Mutational analysis of a nanobody directed at an SRPBCC family protein

The target was an SRPBCC family protein from Actinomycetes: MLKSRTVNRYECVIWRRTTASPHTLFAIVSDGSRWSEWAAPLIPYSAWETRGPADDGGVGAIRAVGTRRKPTREMTTIHEPDRRHGYTMLADGPIRDYQAQVTFDEVADGTEVTWRGRYETRWRVVGLAYWLVLRVVLGTLARKLMAAAEKSAG

The starting nanobody, numbered sequentially along its chain, was: EVQLVESGGGLVQAGGSLRLFCAASGFTLSSYVVAWLRQAPGKRREWVAMIYTNGVTTYADSVKDRFTISRDNAKNTVSLQMNSLKPEDTAIYFCAAFRSPKRSDEFPDLHWGQGTQVTVSS

Here is the predicted structure of the unmutated complex.
Amino acid sequence: MLKSRTVNRYECVIWRRTTASPHTLFAIVSDGSRWSEWAAPLIPYSAWETRGPADDGGVGAIRAVGTRRKPTREMTTIHEPDRRHGYTMLADGPIRDYQAQVTFDEVADGTEVTWRGRYETRWRVVGLAYWLVLRVVLGTLARKLMAAAEKSAG
Amino acid sequence: EVQLVESGGGLVQAGGSLRLFCAASGFTLSSYVVAWLRQAPGKRREWVAMIYTNGVTTYADSVKDRFTISRDNAKNTVSLQMNSLKPEDTAIYFCAAFRSPKRSDEFPDLHWGQGTQVTVSS
Repeated sequence: MLKSRTVNRYECVIWRRTTASPHTLFAIVSDGSRWSEWAAPLIPYSAWETRGPADDGGVGAIRAVGTRRKPTREMTTIHEPDRRHGYTMLADGPIRDYQAQVTFDEVADGTEVTWRGRYETRWRVVGLAYWLVLRVVLGTLARKLMAAAEKSAG
Repeated sequence: EVQLVESGGGLVQAGGSLRLFCAASGFTLSSYVVAWLRQAPGKRREWVAMIYTNGVTTYADSVKDRFTISRDNAKNTVSLQMNSLKPEDTAIYFCAAFRSPKRSDEFPDLHWGQGTQVTVSS
């Protein structure tokens, strides 16, 4: 008897509006060395491991974020100036294939910010527990990003 | 059926060399960024080398000048030449391939291999 592997896919979506411009939001979120400045205390440490082949933090750049002792490494997979920043986590664990992206859509009075996280896991309990944590984490990141961008514009 | 499969791992003496291969089936690697990553026992997975669709390469500092990543589009493979191997290079080596999506509502097309063991004895 052969057992096939079953994976469960989860996605969390956070949607917010801000008066900040897409340009300011993108400039802040795409700078992997400065996440600890705007996302503190959630992310106390951030640094570039590599800025990628164009030395601009674009596709293939890798940031180390999280705690100073054991940072998580994230690789930029989407770099669309003023529109979209995407990344994947270079770690193994109970969740797999974590990918995230944040999209900036210009509207009359500012920007609609949509932050999406997607991942897979074999265990539904782990998937649901992580989904709840991720919702809080992405919501917090979105609020802090928008606060930083609004302050920078002012 | 889409697969990414690593090969070429094994046991080697310190100072020796080894060549790993990453072969794709069911899709064409030439349009993908390909990365090699490794995970040593008890450690987190780290990136090692990357080759972009335009042929540009980048390396982690710990392997720079010892490892060379290259692409063979005719064979639909990417390889990692590892020279001057050290015991600290001992790890499971993974390849990953990704391509940015054309549409803003999609995530990257991302594929992982299962890994191949490299063991460097002193």

All structures and binding effects described here were computed, and none were measured.

In the first trial, D105→K was predicted to leave binding about unchanged. This binder residue in CDR3 had hydrogen bonded through its backbone to target R116, whereas lysine only grazed target R84, Q101 and R116. Its charge appeared to matter little, and the starting design remained the parent sequence.

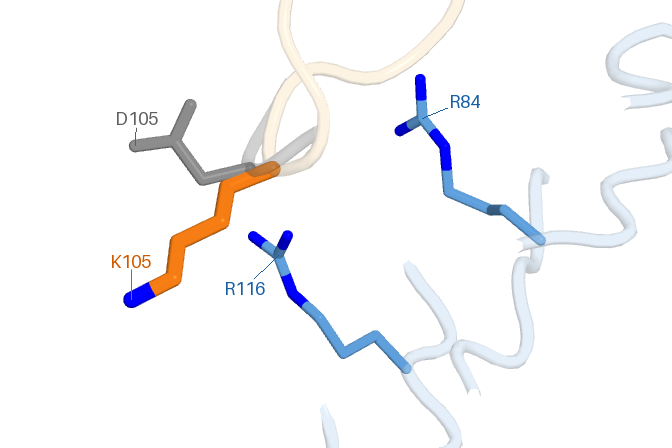
D105→K beside target R84 and R116, with the old side chain gray, the new one orange and target residues blue. These views use one predicted model apiece and draw its polar contacts as dashes; the discussion ignores those that don't recur across predictions.

For F98→S + R103→Y + D105→W, all in CDR3, the prediction was, in short, far worse. Binder F98 had rested against target V59, M75 and T77, while the backbones of binder R103 and D105 had bonded to target R84 and R116. The variant could not be placed reliably on the target. Loss of the phenyl ring was a plausible cause, although the three mutations were not separated.

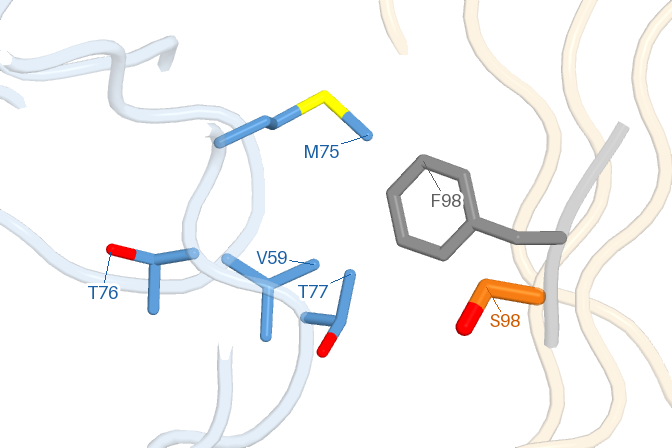
F98→S with target V59, M75, T76 and T77.

The binder bearing Y52→L + V56→L + F98→A was expected to engage the target less tightly than the parent sequence. In CDR2, L52 kept target P53 but lost the tyrosine's packing and hydrogen bond with G60, while L56 touched target A54 as well as P53. Alanine at 98 made no lasting contact. New contacts from binder T58 and P101 apparently could not make up for the two missing rings.

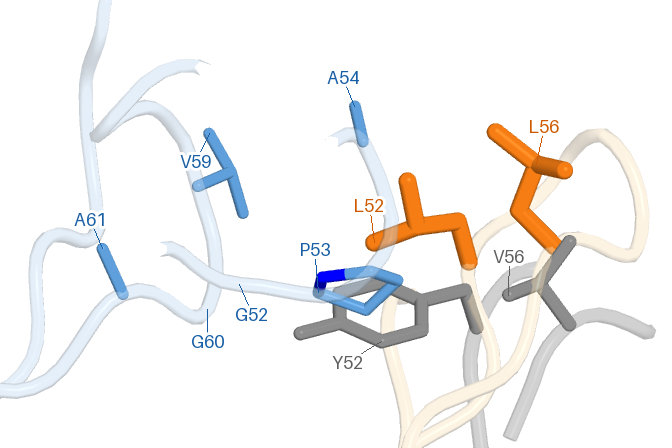
Y52→L + V56→L near target P53, A54 and G60.

The next trial, S104→R + P108→A + L110→Y, was predicted to strengthen binding, and this CDR3 variant became the parent sequence. Binder R104 kept the backbone bond to target R84 and added a salt bridge to target D105. Binder A108 retained target T77, gave up I78 and formed a backbone hydrogen bond to Q99, plausibly because alanine has the amide hydrogen that proline lacks. Binder Y110 lay against target M75 and T88, where leucine had met T88 and Q99. No single mutation could be credited from this trial.

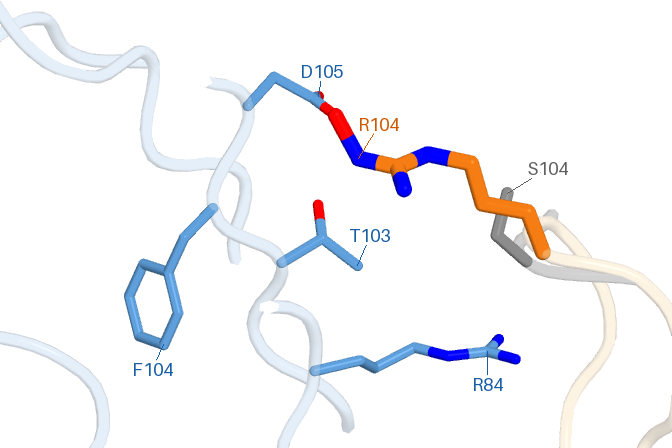
S104→R with target R84, T103, F104 and D105.

The computed verdict on R103→S + F107→V + A108→L was much worse. Binder F107 had spanned target Q99, A100, Q101, R116 and R118, and the R103 backbone had bonded to target R84, but neither replacement held a stable contact. The nanobody adopted a different pose, with L108 against target E49 and I62, suggesting that this stretch of CDR3 had helped set its orientation.

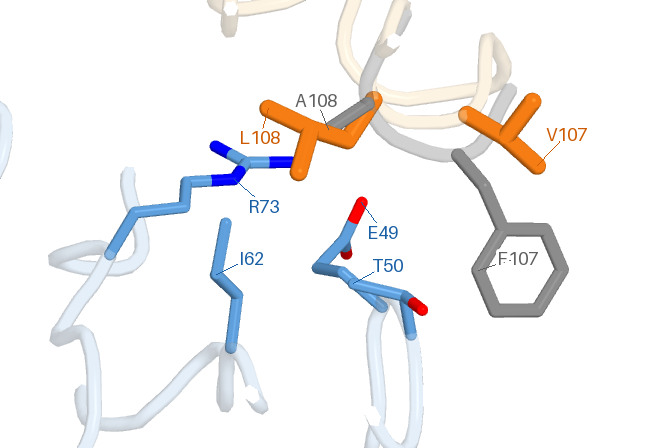
F107→V + A108→L near target E49, T50, I62 and R73, with the earlier binder laid onto the variant's pose.

With Y52→F, the binder was modelled to hold the target more tightly than the parent sequence, and the mutation was carried forward. The ring still lay on target P53 and G60, although the hydrogen bond to the G60 backbone was gone. The hydroxyl may have cost more to strip of water than that bond returned.

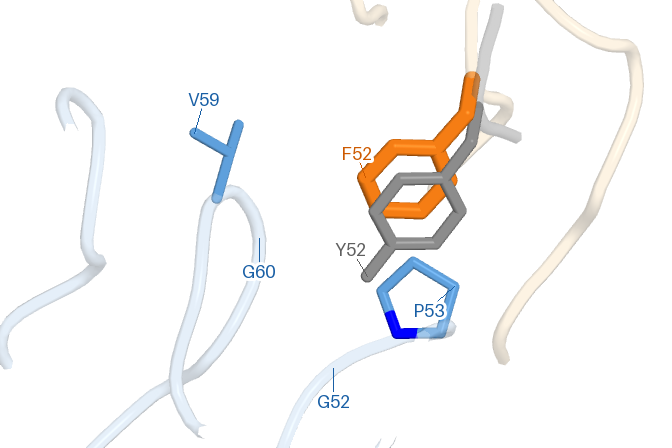
Y52→F with target G52, P53, V59 and G60.

On its own, A108→L was predicted to weaken binding greatly. Leucine preserved the contacts with target T77 and Q99, and a few new ones appeared elsewhere, but binder D105 and E106 lost their backbone bonds to target R116 and R84, respectively. The bulkier side chain probably displaced the neighbouring part of CDR3 from the target's strands.

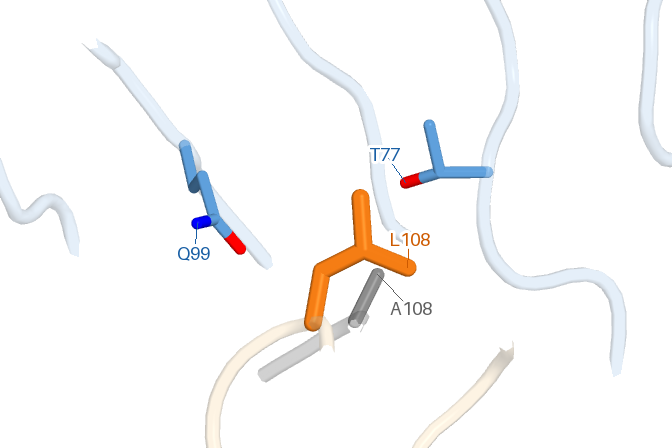
A108→L with target T77 and Q99.

In a word, the prediction for F52→I was worse. Isoleucine touched target P53 but no longer G60, and binder M50 gained a contact with P53. As with the earlier leucine, a branched side chain seemed unable to cover this proline and glycine surface as a flat ring did.

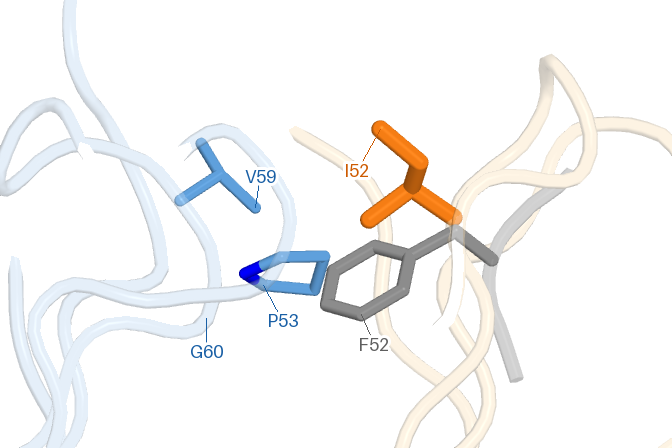
F52→I with target P53, V59 and G60.

The binder carrying P101→Y was expected to engage the target far less tightly than the parent sequence. Tyrosine exchanged the proline's packing against target I78 for a backbone bond to R84, and neighbouring binder S100 lost its hydrogen bond to target T77. A large ring may have been hard to accommodate at this point in CDR3.

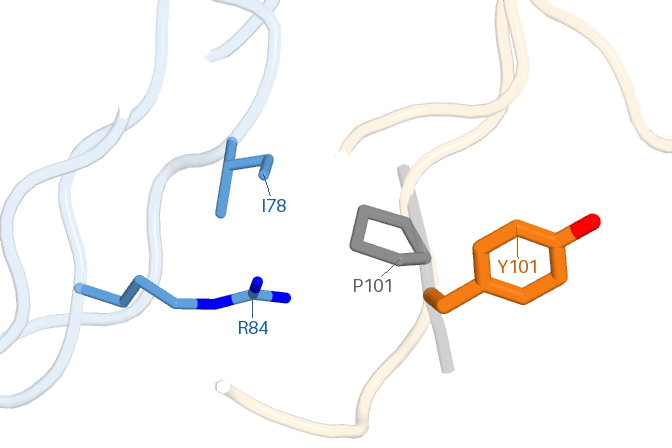
P101→Y with target I78 and R84.

Together, F52→Y + R104→P + Y110→L were predicted to leave binding much as it was, and the parent sequence was retained. Binder Y52 regained its bond to target G60, P104 kept the backbone bond to target R84 without the salt bridge, and L110 settled against target T88 and Q99. Opposing effects may have cancelled, given that tyrosine alone had been less favorable than phenylalanine at 52.

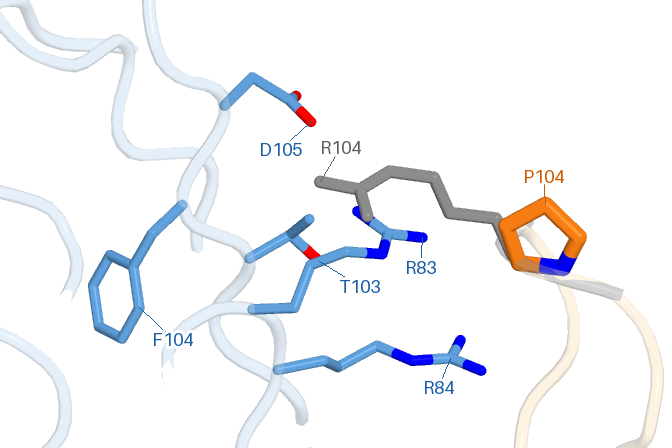
R104→P with target R83, R84 and D105.

The modelled effect of S100→R could be summed up as far worse. Arginine formed a salt bridge with target E80, but the serine's hydrogen bond to the target T77 backbone disappeared, as did the bond from binder Q39 to target D92. A short polar side chain close to the strand appeared to suit this CDR3 site better than a long charged one.

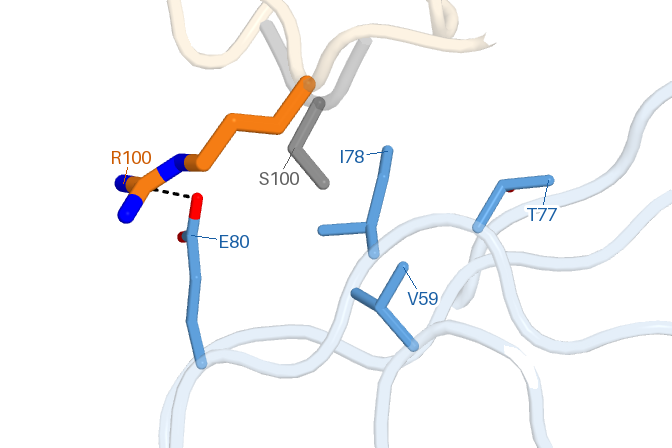
S100→R with target V59, T77, I78 and E80.

Bearing T58→A, the nanobody was computed to bind less tightly than the parent sequence. This CDR2 threonine had leaned on target P53, whereas alanine made no persistent contact, presumably because it was too short to reach the loop.

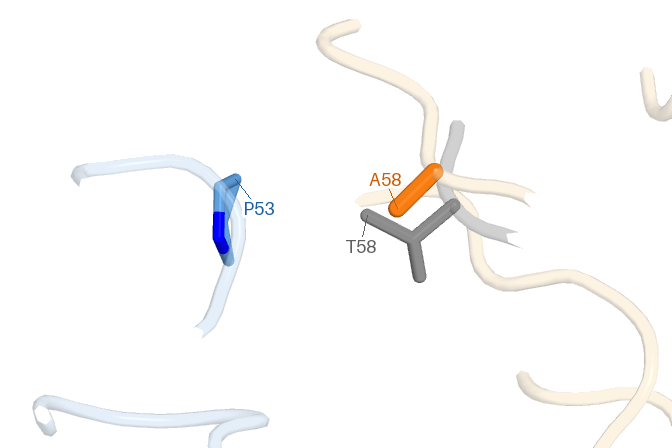
T58→A with target P53.

The reversion Y110→L was predicted to strengthen binding and gave the new parent sequence. By this stage the tyrosine only skimmed target T88, M89, D97 and Q99, whereas leucine packed against Q99 and seemed to fit more closely. Tyrosine had thus entered with a favorable combination without necessarily contributing to it.

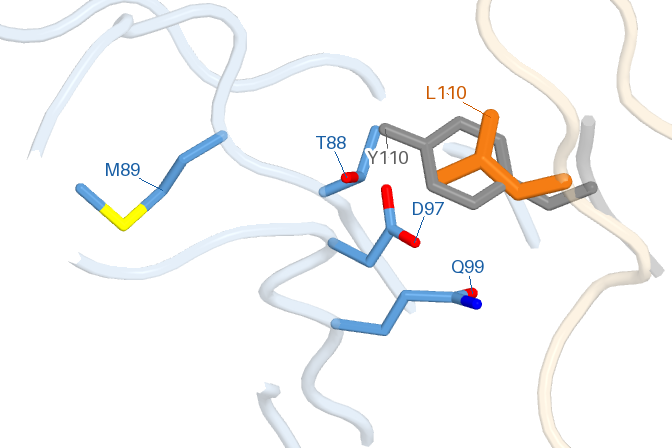
Y110→L with target T88, M89, D97 and Q99.

For P101→S, the prediction was essentially neutral, and proline was kept. Like tyrosine, serine replaced the contact with target I78 by a backbone bond to R84, but this time binder S100 kept its hydrogen bond. The earlier penalty therefore probably reflected tyrosine's bulk more than a need for proline.

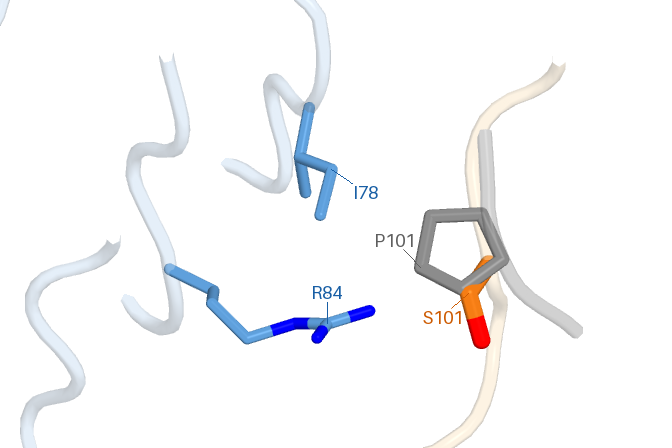
P101→S with target I78 and R84.

The binder bearing R104→Q was expected to engage the target about as tightly as the parent sequence and was not adopted. Glutamine lost the salt bridge to target D105, but it packed against and hydrogen bonded to target R83, where arginine had placed a like charge. These changes may have balanced, and the backbone bond to target R84 persisted.

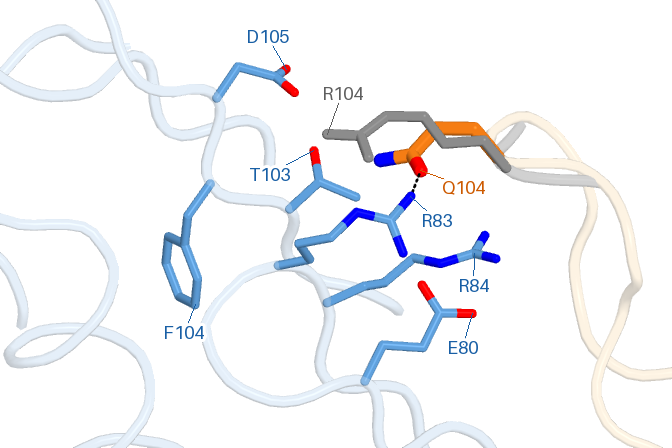
R104→Q with target E80, R83, R84 and D105.

Reversing the charge with R104→D was predicted to make little difference to binding, so arginine stayed. Aspartate paired with target R83 but lay near the negative E80, again combining an attraction with a repulsion. The backbone bond to target R84, shared by every residue tried here, seemed more relevant than the side chain.

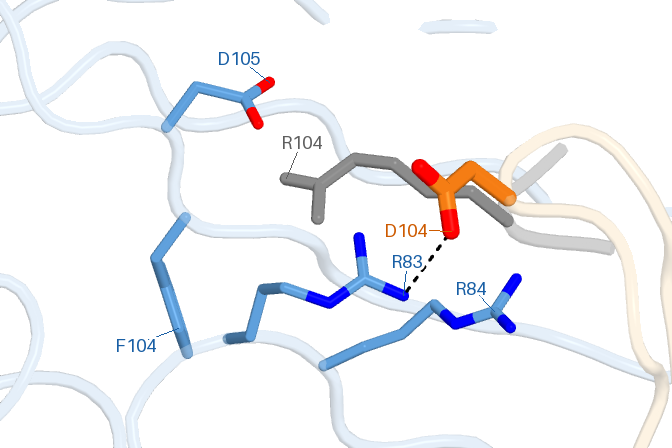
R104→D with target R83, R84, F104 and D105.

Put briefly, the computed outcome of M50→G was much worse. This CDR2 methionine had covered target G60, I62 and M75, and glycine maintained none of those contacts. Binder W47 also lost target E49, and binder D105 lost its bond to target R116, suggesting that a gap over this hydrophobic patch loosened the wider interface.

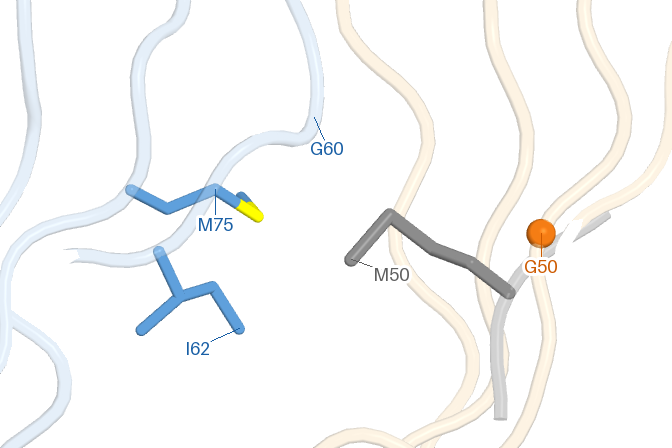
M50→G with target G60, I62 and M75.

With L110→H, the binder was modelled to hold the target less tightly than the parent sequence. Leucine had contacted target Q99, while histidine lay against both T88 and Q99 and hydrogen bonded to D97 and Q99. These added contacts did not explain the result, although the cost of burying a polar ring may have contributed.

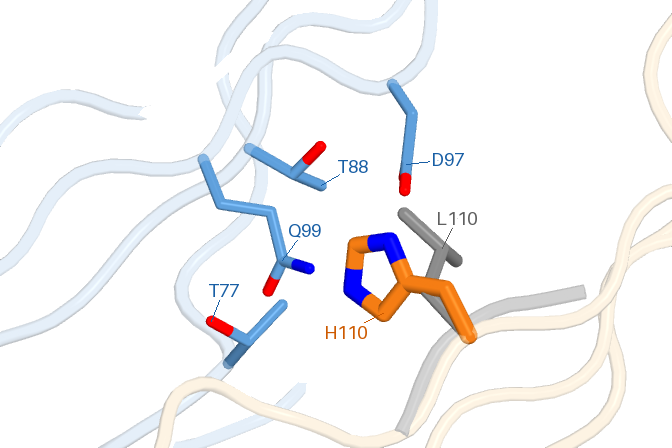
L110→H with target T77, T88, D97 and Q99.

The best design overall carried Y52→F + S104→R + P108→A. Its interface was modelled with confidence, and it was predicted to bind far better than the starting nanobody. Its sequence was: EVQLVESGGGLVQAGGSLRLFCAASGFTLSSYVVAWLRQAPGKRREWVAMIFTNGVTTYADSVKDRFTISRDNAKNTVSLQMNSLKPEDTAIYFCAAFRSPKRRDEFADLHWGQGTQVTVSS

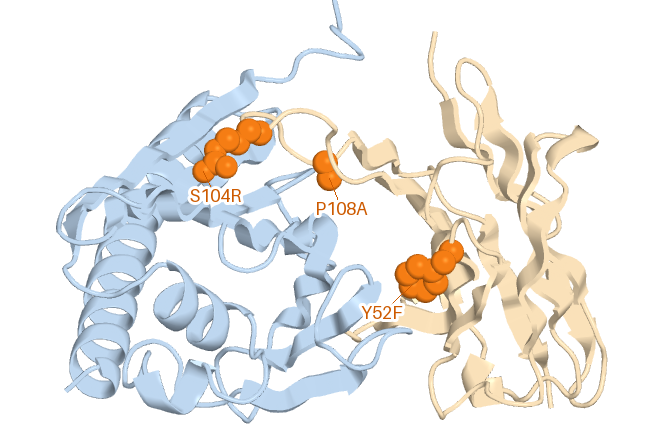
The final complex, with the target pale blue, the binder pale orange and the side chains that differ from the start as orange spheres.

Taken together, the predictions favored a binder that covered the target's nonpolar surface with well-fitted side chains. Binder M50 and F98 lay over target V59, G60, I62, M75 and T77, while F52 and T58 met target P53, with an aromatic ring lacking a hydroxyl preferred at 52. Binder F107 spanned the strands around target Q101 and R116, although it, like F98, was only mutated in combination. Framework residues L37, R44, R45, W47 and W112 added contacts that went untested.

The predictions also favored a CDR3 whose backbone could hydrogen bond to target R84, Q99, Q101 and R116, with a small polar serine at binder position 100, alanine at 108 and leucine at 110. Binder positions 104 and 105 tolerated changes of charge, and 101 tolerated serine. They disfavored bulky replacements at 100, 101 and 108, truncation at 50 or 58, an aliphatic residue at 52 and polar rings at 110, even where the mutation offered a new hydrogen bond or salt bridge.